# Reading substitutions at an antibody interface

The surface covered by this antibody Fv spans helices, strands and loops, mixing hydrophobic side chains with charged ones. It belongs to a nucleotidyltransferase domain-containing protein from the TACK group of archaea. All structures here are modeled, and every effect on binding is a prediction, not a measurement.

Target: MRRRSSNSVKIFYPRYDRDYIIETLKRKFKELGKKYNIKLAILFGSYATGKFTASSDIDILVVHDSKKRNLYRRLRIELNLMGIELHIYKINEYRRLKGRINKMIKGGVLLYSSDRL

Starting design: VH: EVQLQESGPSLVKPSQTLSLTCSVTGDSITFNLDSWIRKFPGNKLEYMGYILALGIEDYHPSLKSRISITRDTSKNQHYLQLSSVTTEDTATYYCANLGAGYWGEGTLVTVSA VL: DIVLTQSPATLSVTPGDSVSLSCRASQSISKSLHWYQQKSHESPRLLIKYGSRLESGIPSRFSGSGSGTDFTLSINSVETEDFGMYFCQQRTQLQPTFGGGTKLEIK

Folding the sequences together gives this model.
């Protein structure tokens, strides 16, 4: 968490190292993918491009066919990382919004892709 | 133990559409980052594009207007179509599953009148 | 676009020599660099993932190092079956890019 320093300088630190975040997310989604029937997880936005600041969110696309309720809350608990912004879609929602989602994730980092549809 | 094999014509005339098939065999077949790559004379590799299991595809900007990558998971195949070819499209074409690191044998396609 | 520059373009060696191949990225790619070998008339074969992870079945004389922008593939005591092309590839983003390659040839 960032604090305001003296009046002469404000110093802004990112919450996480990019490499740490990518490796941590890949490891977590390897387990969570099977648990929640996740089909696709992609890191996008400023953390994917490396152009993030201390206030930047960690943007993650998740496309799933899970039968569990409240997946947003469940994944936030399971991921246990501050500053995560989840963009969660069921498969049918993704297909309906494919054009917009594909633009949003351009330049993204693949975290997980299911072996099966 | 996954094997990929390209098939299609070895000679295509300028202005035609190049159509290639990638057939995937073996155990534990995945559809993670199914891709087409080509190697030009002089050993330069160019990533052409990919398709993911959910139908997310993206293409090299220089090819975007004339390339299509599709798949049929029931046949364990994915396909490349490159329209309006010129002699500059002469290359060895590879299919690959870059998520798993497997590549096909490659097929030389010559574009010549 | 992330540009990968491989050097040297050609490396002529005698079997038994130890060699290093360089790949430099135009911006930091952390450890998301992979090394492939391609022998004549064969498909590319993955040697090293994530800068330094040796793939199953790849001889231990191959090793990789580096992070950020500078990466090295090392072959300790080159064997005759090692001659061919070596490519680096980055996958920090969905669209990967490749280096121009290094040809390892017999002196």

HC and LC mark the antibody's heavy and light chains, each numbered sequentially. Residues with neither label belong to the target. Each mutant is made from, and compared with, the best design so far, which changes only when a mutant beats it.

## HC L52M, HC I56L and LC S30N

Is this mutant a predicted gain or loss for binding?

Result: Seemingly neither; a wash. In CDR-H2, HC M52 only grazes the target, as the leucine does, and HC L56 keeps the isoleucine's contact with L40 but loses Y94. In CDR-L1, LC N30 trades a hydrogen bond to D19 for one to E23, perhaps an even exchange.

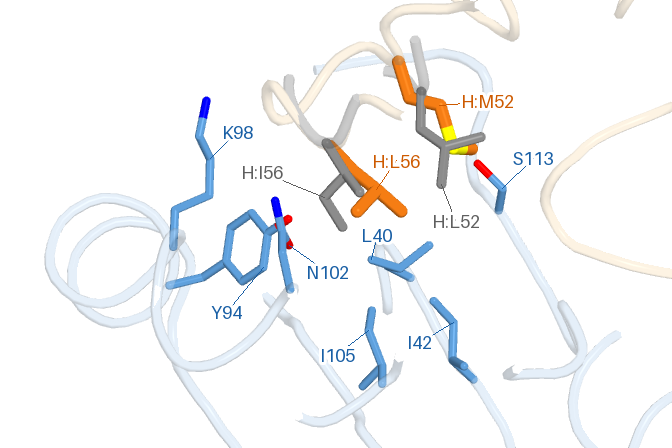
HC I56L and HC L52M near target L40, Y94 and S113, with old side chains gray, new ones orange and target residues blue. Only one of the repeated predictions is pictured each time, with dashes for its possible hydrogen bonds; only those that persist from model to model count as bonds in the text.

## HC I29V, HC I56R and LC Y50L

Do these substitutions leave predicted binding intact?

Result: No, they impair it severely, and no reliable pose emerges. Only HC I56 has steady contacts beforehand, with L40 and Y94. Arginine would bring charge to that hydrophobic patch, making it the likeliest cause.

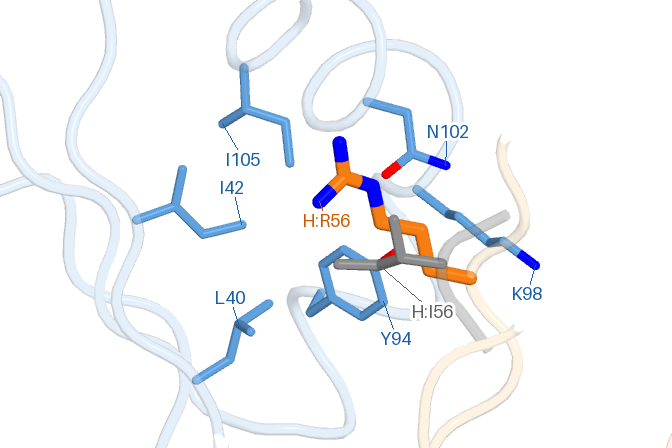
HC I56R, laid onto the earlier design's pose, near target L40, Y94 and K98.

## LC Q93L

Claim: this mutant and the best design so far bind about equally. True or false?

Result: True, as modeled. Both side chains at this CDR-L3 position merely brush G107 and G108, with leucine also skimming V109. A new backbone hydrogen bond between HC F31 and D115 brings no evident benefit.

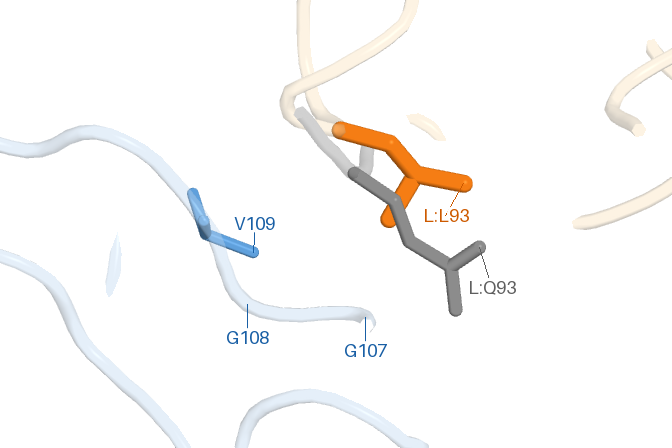
LC Q93L beside target G107, G108 and V109.

## HC G55D, HC I56L and LC T92L

Does this mutant outperform the best design so far at binding?

Result: Yes, by a wide predicted margin, and it becomes the best design so far. LC L92 settles against V109, which threonine hardly reaches. HC L56 shifts from L40 and Y94 to N102 and I105, while HC D55 keeps glycine's backbone hydrogen bond to K98. Elsewhere, HC L52 gains L110 and the LC S28 backbone bonds to R18. Better hydrophobic packing is a plausible cause, though no substitution earns the credit alone.

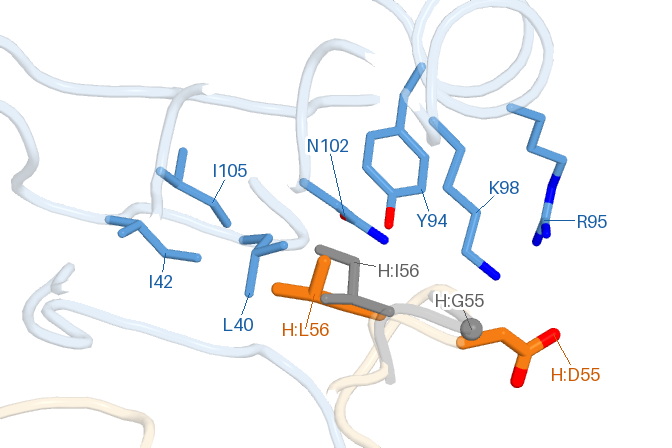
HC I56L and HC G55D near target L40, K98, N102 and I105.

## LC Q27T, LC S30R and LC L94F

How do these substitutions change affinity for the target?

Result: They probably lower it sharply; the complex cannot be modeled with confidence. Beforehand, LC Q27 hydrogen-bonds to the T49 backbone, LC S30 bonds to D19, and LC L94 nestles against I42, G108 and L110. A rigid ring may not fit there, but all these contacts are at risk.

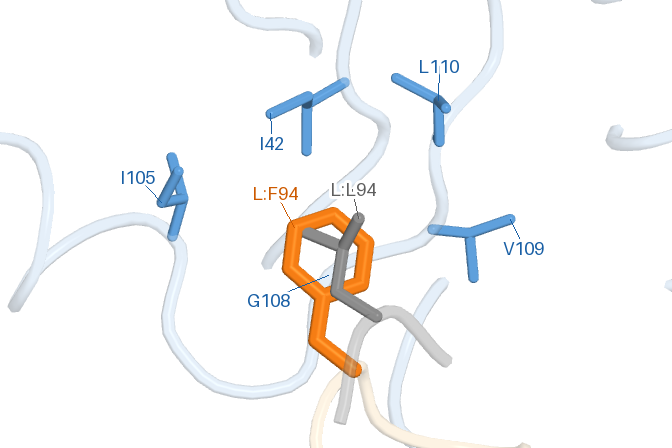
LC L94F among target I42, G108 and L110.

## HC A53Y

Is this mutant a gain or a loss for binding?

Result: Seemingly a loss, by prediction. Alanine only skims K39, L40 and S113. Tyrosine leans on K39, and HC F31 gains S114 and R116, but HC L54 loses K39 and HC L52 loses L110. The ring appears to displace its CDR-H2 neighbors.

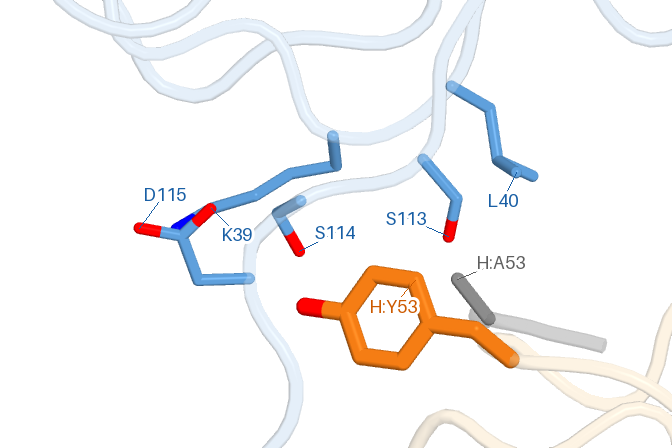
HC A53Y near target K39, L40 and S113.

## HC L52F, LC S28D and LC L94V

Does predicted binding survive these substitutions?

Result: No, it suffers badly, leaving no trustworthy pose. Both original leucines touch L110, and phenylalanine may crowd it while valine falls short. LC S28 bonds to R18 through its backbone, so the effect of aspartate is unclear.

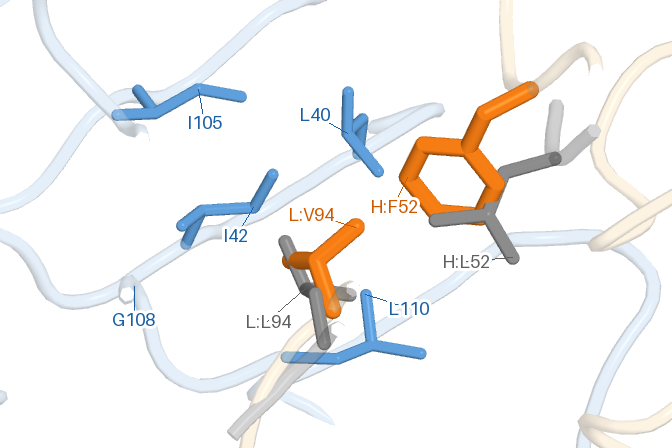
LC L94V and HC L52F around target L40, I42 and L110.

## LC S32Y

Claim: this mutant binds about as well as the best design so far. True or false?

Result: False; it is predicted to bind better and is carried forward. The CDR-L1 serine makes no lasting contact. Tyrosine reaches a target helix, lying against I22 and K26 and hydrogen-bonding to E23, while HC L52 gains L40. A ring tipped with a hydroxyl seems well matched to this partly greasy, partly charged surface.

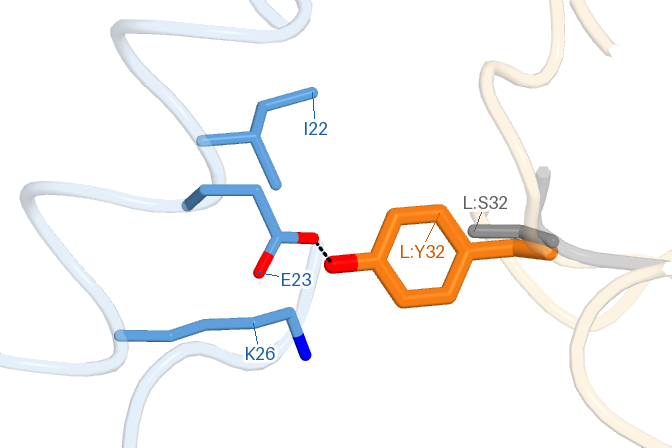
LC S32Y beside target I22, E23 and K26.

## HC A53Y, LC L92Y and LC Q93T

Is this mutant expected to bind better than the best design so far?

Result: No, it underperforms greatly and has no dependable pose. LC Q93 now hydrogen-bonds to the A48 and G107 backbones, a reach threonine may lack. Tyrosine could also be too bulky where LC L92 meets V109, or at HC position 53.

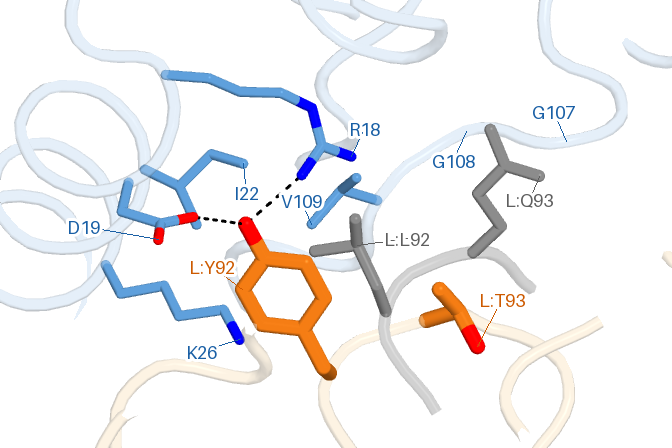
LC L92Y and LC Q93T near target I22, G107 and V109.

## HC L54Q, HC D55R and LC L92Y

What do these substitutions do to affinity?

Result: They probably reduce it greatly, and the modeled placement is uncertain. Glutamine puts a polar group where HC L54 rests against K39, L40, V63 and Y94. Arginine brings positive charge near K98, and LC L92Y again alters the V109 contact. Any could contribute.

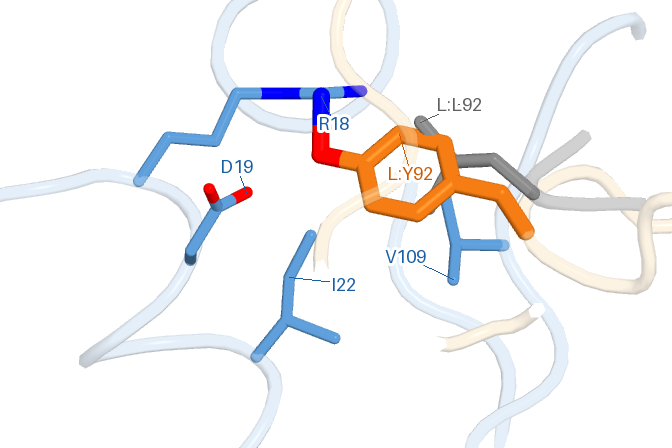
LC L92Y near target R18, I22 and V109.

## HC N32G, LC S30N and LC R91G

Is this mutant a predicted gain or loss?

Result: Seemingly neither. HC position 32 has no steady contact either way. LC N30 stays against D19 but moves its hydrogen bond to E23. Removing LC R91 takes a like charge away from K26, yet brings no net gain in this combination.

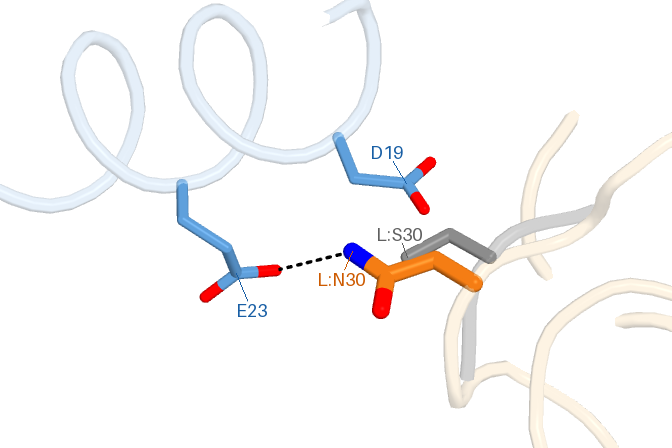
LC S30N beside target D19 and E23.

## HC A53Y in the presence of LC Y32

Does this substitution leave predicted binding intact?

Result: Yes, essentially untouched. Unlike alanine, tyrosine presses against K39 and hydrogen-bonds to S114, which HC F31 also reaches. These gains may offset HC L52 losing L40 and L110, and HC L54 losing K39. The earlier loss with this substitution thus does not recur.

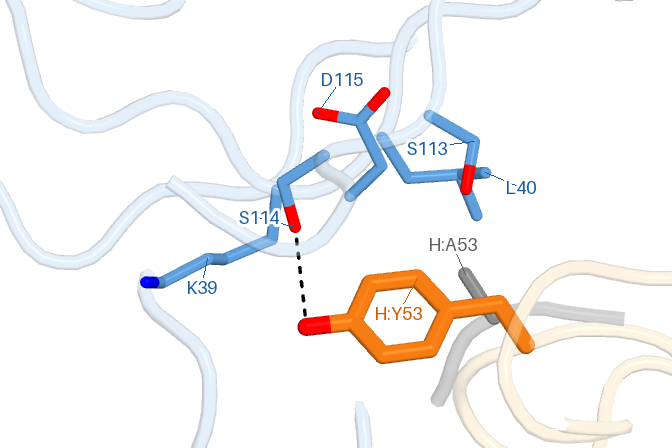
HC A53Y near target K39, L40 and S114.

## LC R91H, LC L92Y and LC L94R

Claim: this mutant matches the best design so far in binding. True or false?

Result: False; it is predicted to bind far worse, with no convincing pose. Histidine could ease repulsion from K26, but arginine brings charge to the hydrophobic site at I42 and L110. Every mutant with LC L92Y fares very poorly, though it is never tested alone.

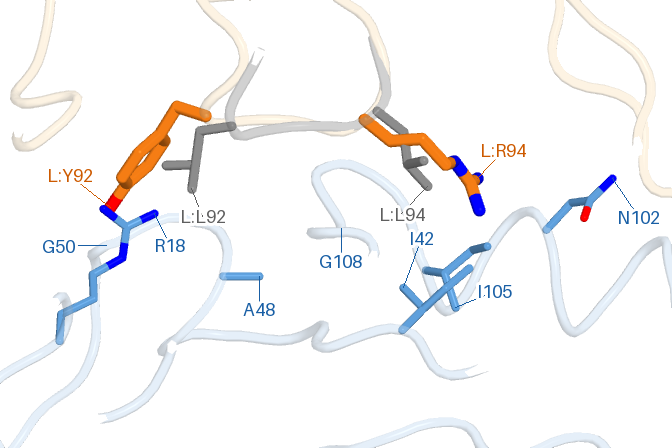
LC L92Y and LC L94R, laid onto the earlier design's pose, near target R18, I42 and G108.

## HC A53L, HC D58P and LC Q95D

Does this mutant outperform the best design so far?

Result: No, it is predicted to underperform. HC L53 adds contacts with K39, S114, R116 and L117, but proline removes the HC D58 salt bridge to K106, and HC L54 loses its backbone hydrogen bond to Y94. Those losses may outweigh the added packing. LC position 95 stays peripheral.

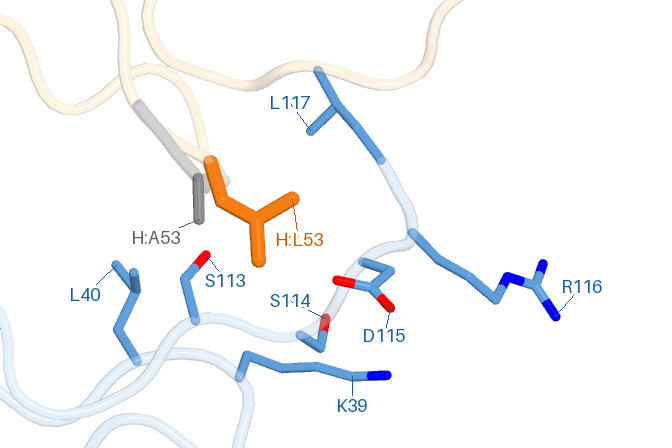
HC A53L near target K39, S114, R116 and L117.

## HC F31L, HC L52V and LC L92D

How does this combination change affinity?

Result: It probably lowers it steeply. LC D92 forms a salt bridge with R18 but gives up V109, and the shorter HC V52 only grazes L40 and L110. HC position 31 remains marginal. Bonds to Y94 and from LC S28 to R18 vanish, as does the LC Y32 contact with K26. The salt bridge and new contacts from HC A53 and HC L56 apparently cannot compensate.

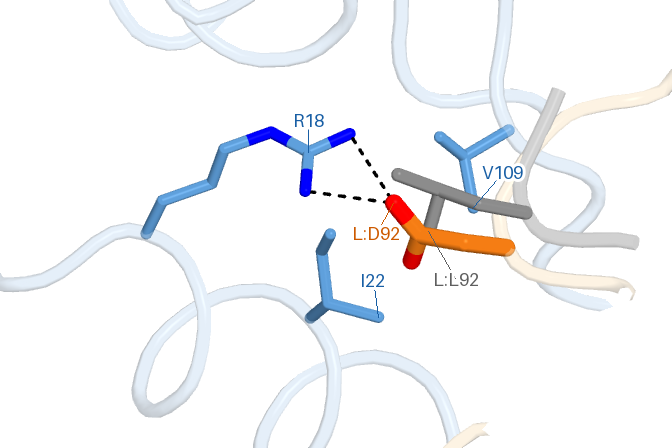
LC L92D near target R18, I22 and V109.

## HC S28Y, LC K31R and LC Q93D

Is this mutant a gain or a loss for predicted binding?

Result: Seemingly a loss. HC Y28 just brushes R116, and LC R31 preserves lysine's salt bridge to E23. LC D93 loses glutamine's bonds to the A48 and G107 backbones, perhaps because aspartate is shorter and cannot donate hydrogen bonds. The backbone bonds from HC L54 to Y94 and LC S28 to R18 also disappear.

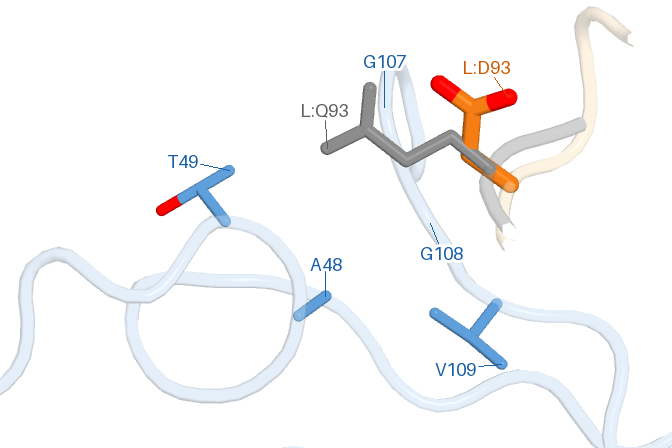
LC Q93D near target A48, G107 and V109.

## HC I29Q, HC D55E and LC L94M

Do these substitutions leave predicted binding intact?

Result: Yes, and they improve it, so all are kept. Flexible LC M94 retains leucine's contacts with I42, G108 and L110, including the backbone bond to G108. HC E55 keeps its backbone bond to K98, while HC Q29 loosens contact with R116. The gain may arise indirectly, as HC N32 now touches L110 and bonds to S113, and HC L56 regains L40.

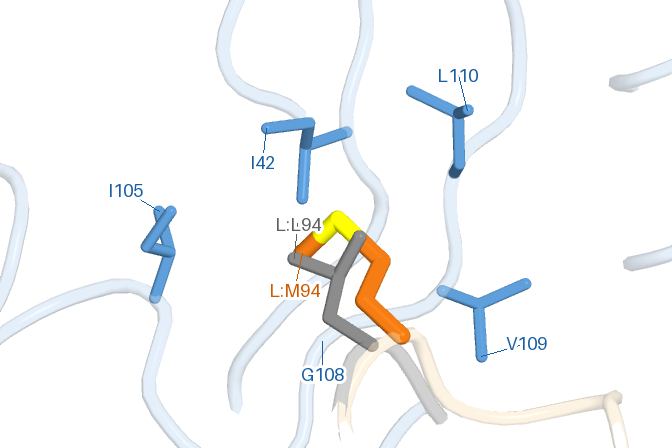
LC L94M among target I42, G108 and L110.

## What the target wants from a binder

The best design overall carries HC I29Q, HC G55E, HC I56L, LC S32Y, LC T92L and LC L94M. It has a confidently modeled interface and is predicted to bind far better than the start.

Final design: VH: EVQLQESGPSLVKPSQTLSLTCSVTGDSQTFNLDSWIRKFPGNKLEYMGYILALELEDYHPSLKSRISITRDTSKNQHYLQLSSVTTEDTATYYCANLGAGYWGEGTLVTVSA VL: DIVLTQSPATLSVTPGDSVSLSCRASQSISKYLHWYQQKSHESPRLLIKYGSRLESGIPSRFSGSGSGTDFTLSINSVETEDFGMYFCQQRLQMQPTFGGGTKLEIK

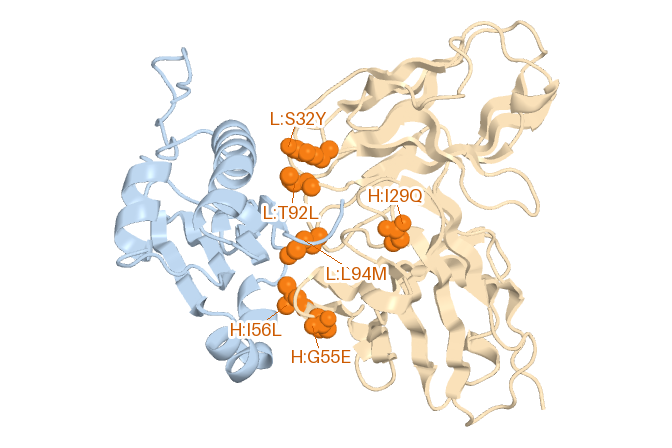
The final complex, with the target pale blue, the binder pale orange and side chains that differ from the start as orange spheres.

The predictions favor medium-sized, nonaromatic hydrophobic side chains at the center. Leucines at HC 52, 54 and 56 cover L40, V63, Y94, I105 and L110. LC L92 meets I22 and V109, and methionine or leucine at LC 94 meets I42 and L110.

Around these, the models favor tyrosine at LC 32 against E23 and K26, the only substitution to improve predicted binding alone. They also retain acidic HC 55 and 57 near K98, and LC Q93 bonding to the target backbone.

The predictions argue against charged or aromatic replacements for the central leucines, against shortening them to valine, and against enlarging HC A53, which brings no gain. Most of these warnings come from combined substitutions, so blame at any single position remains an inference.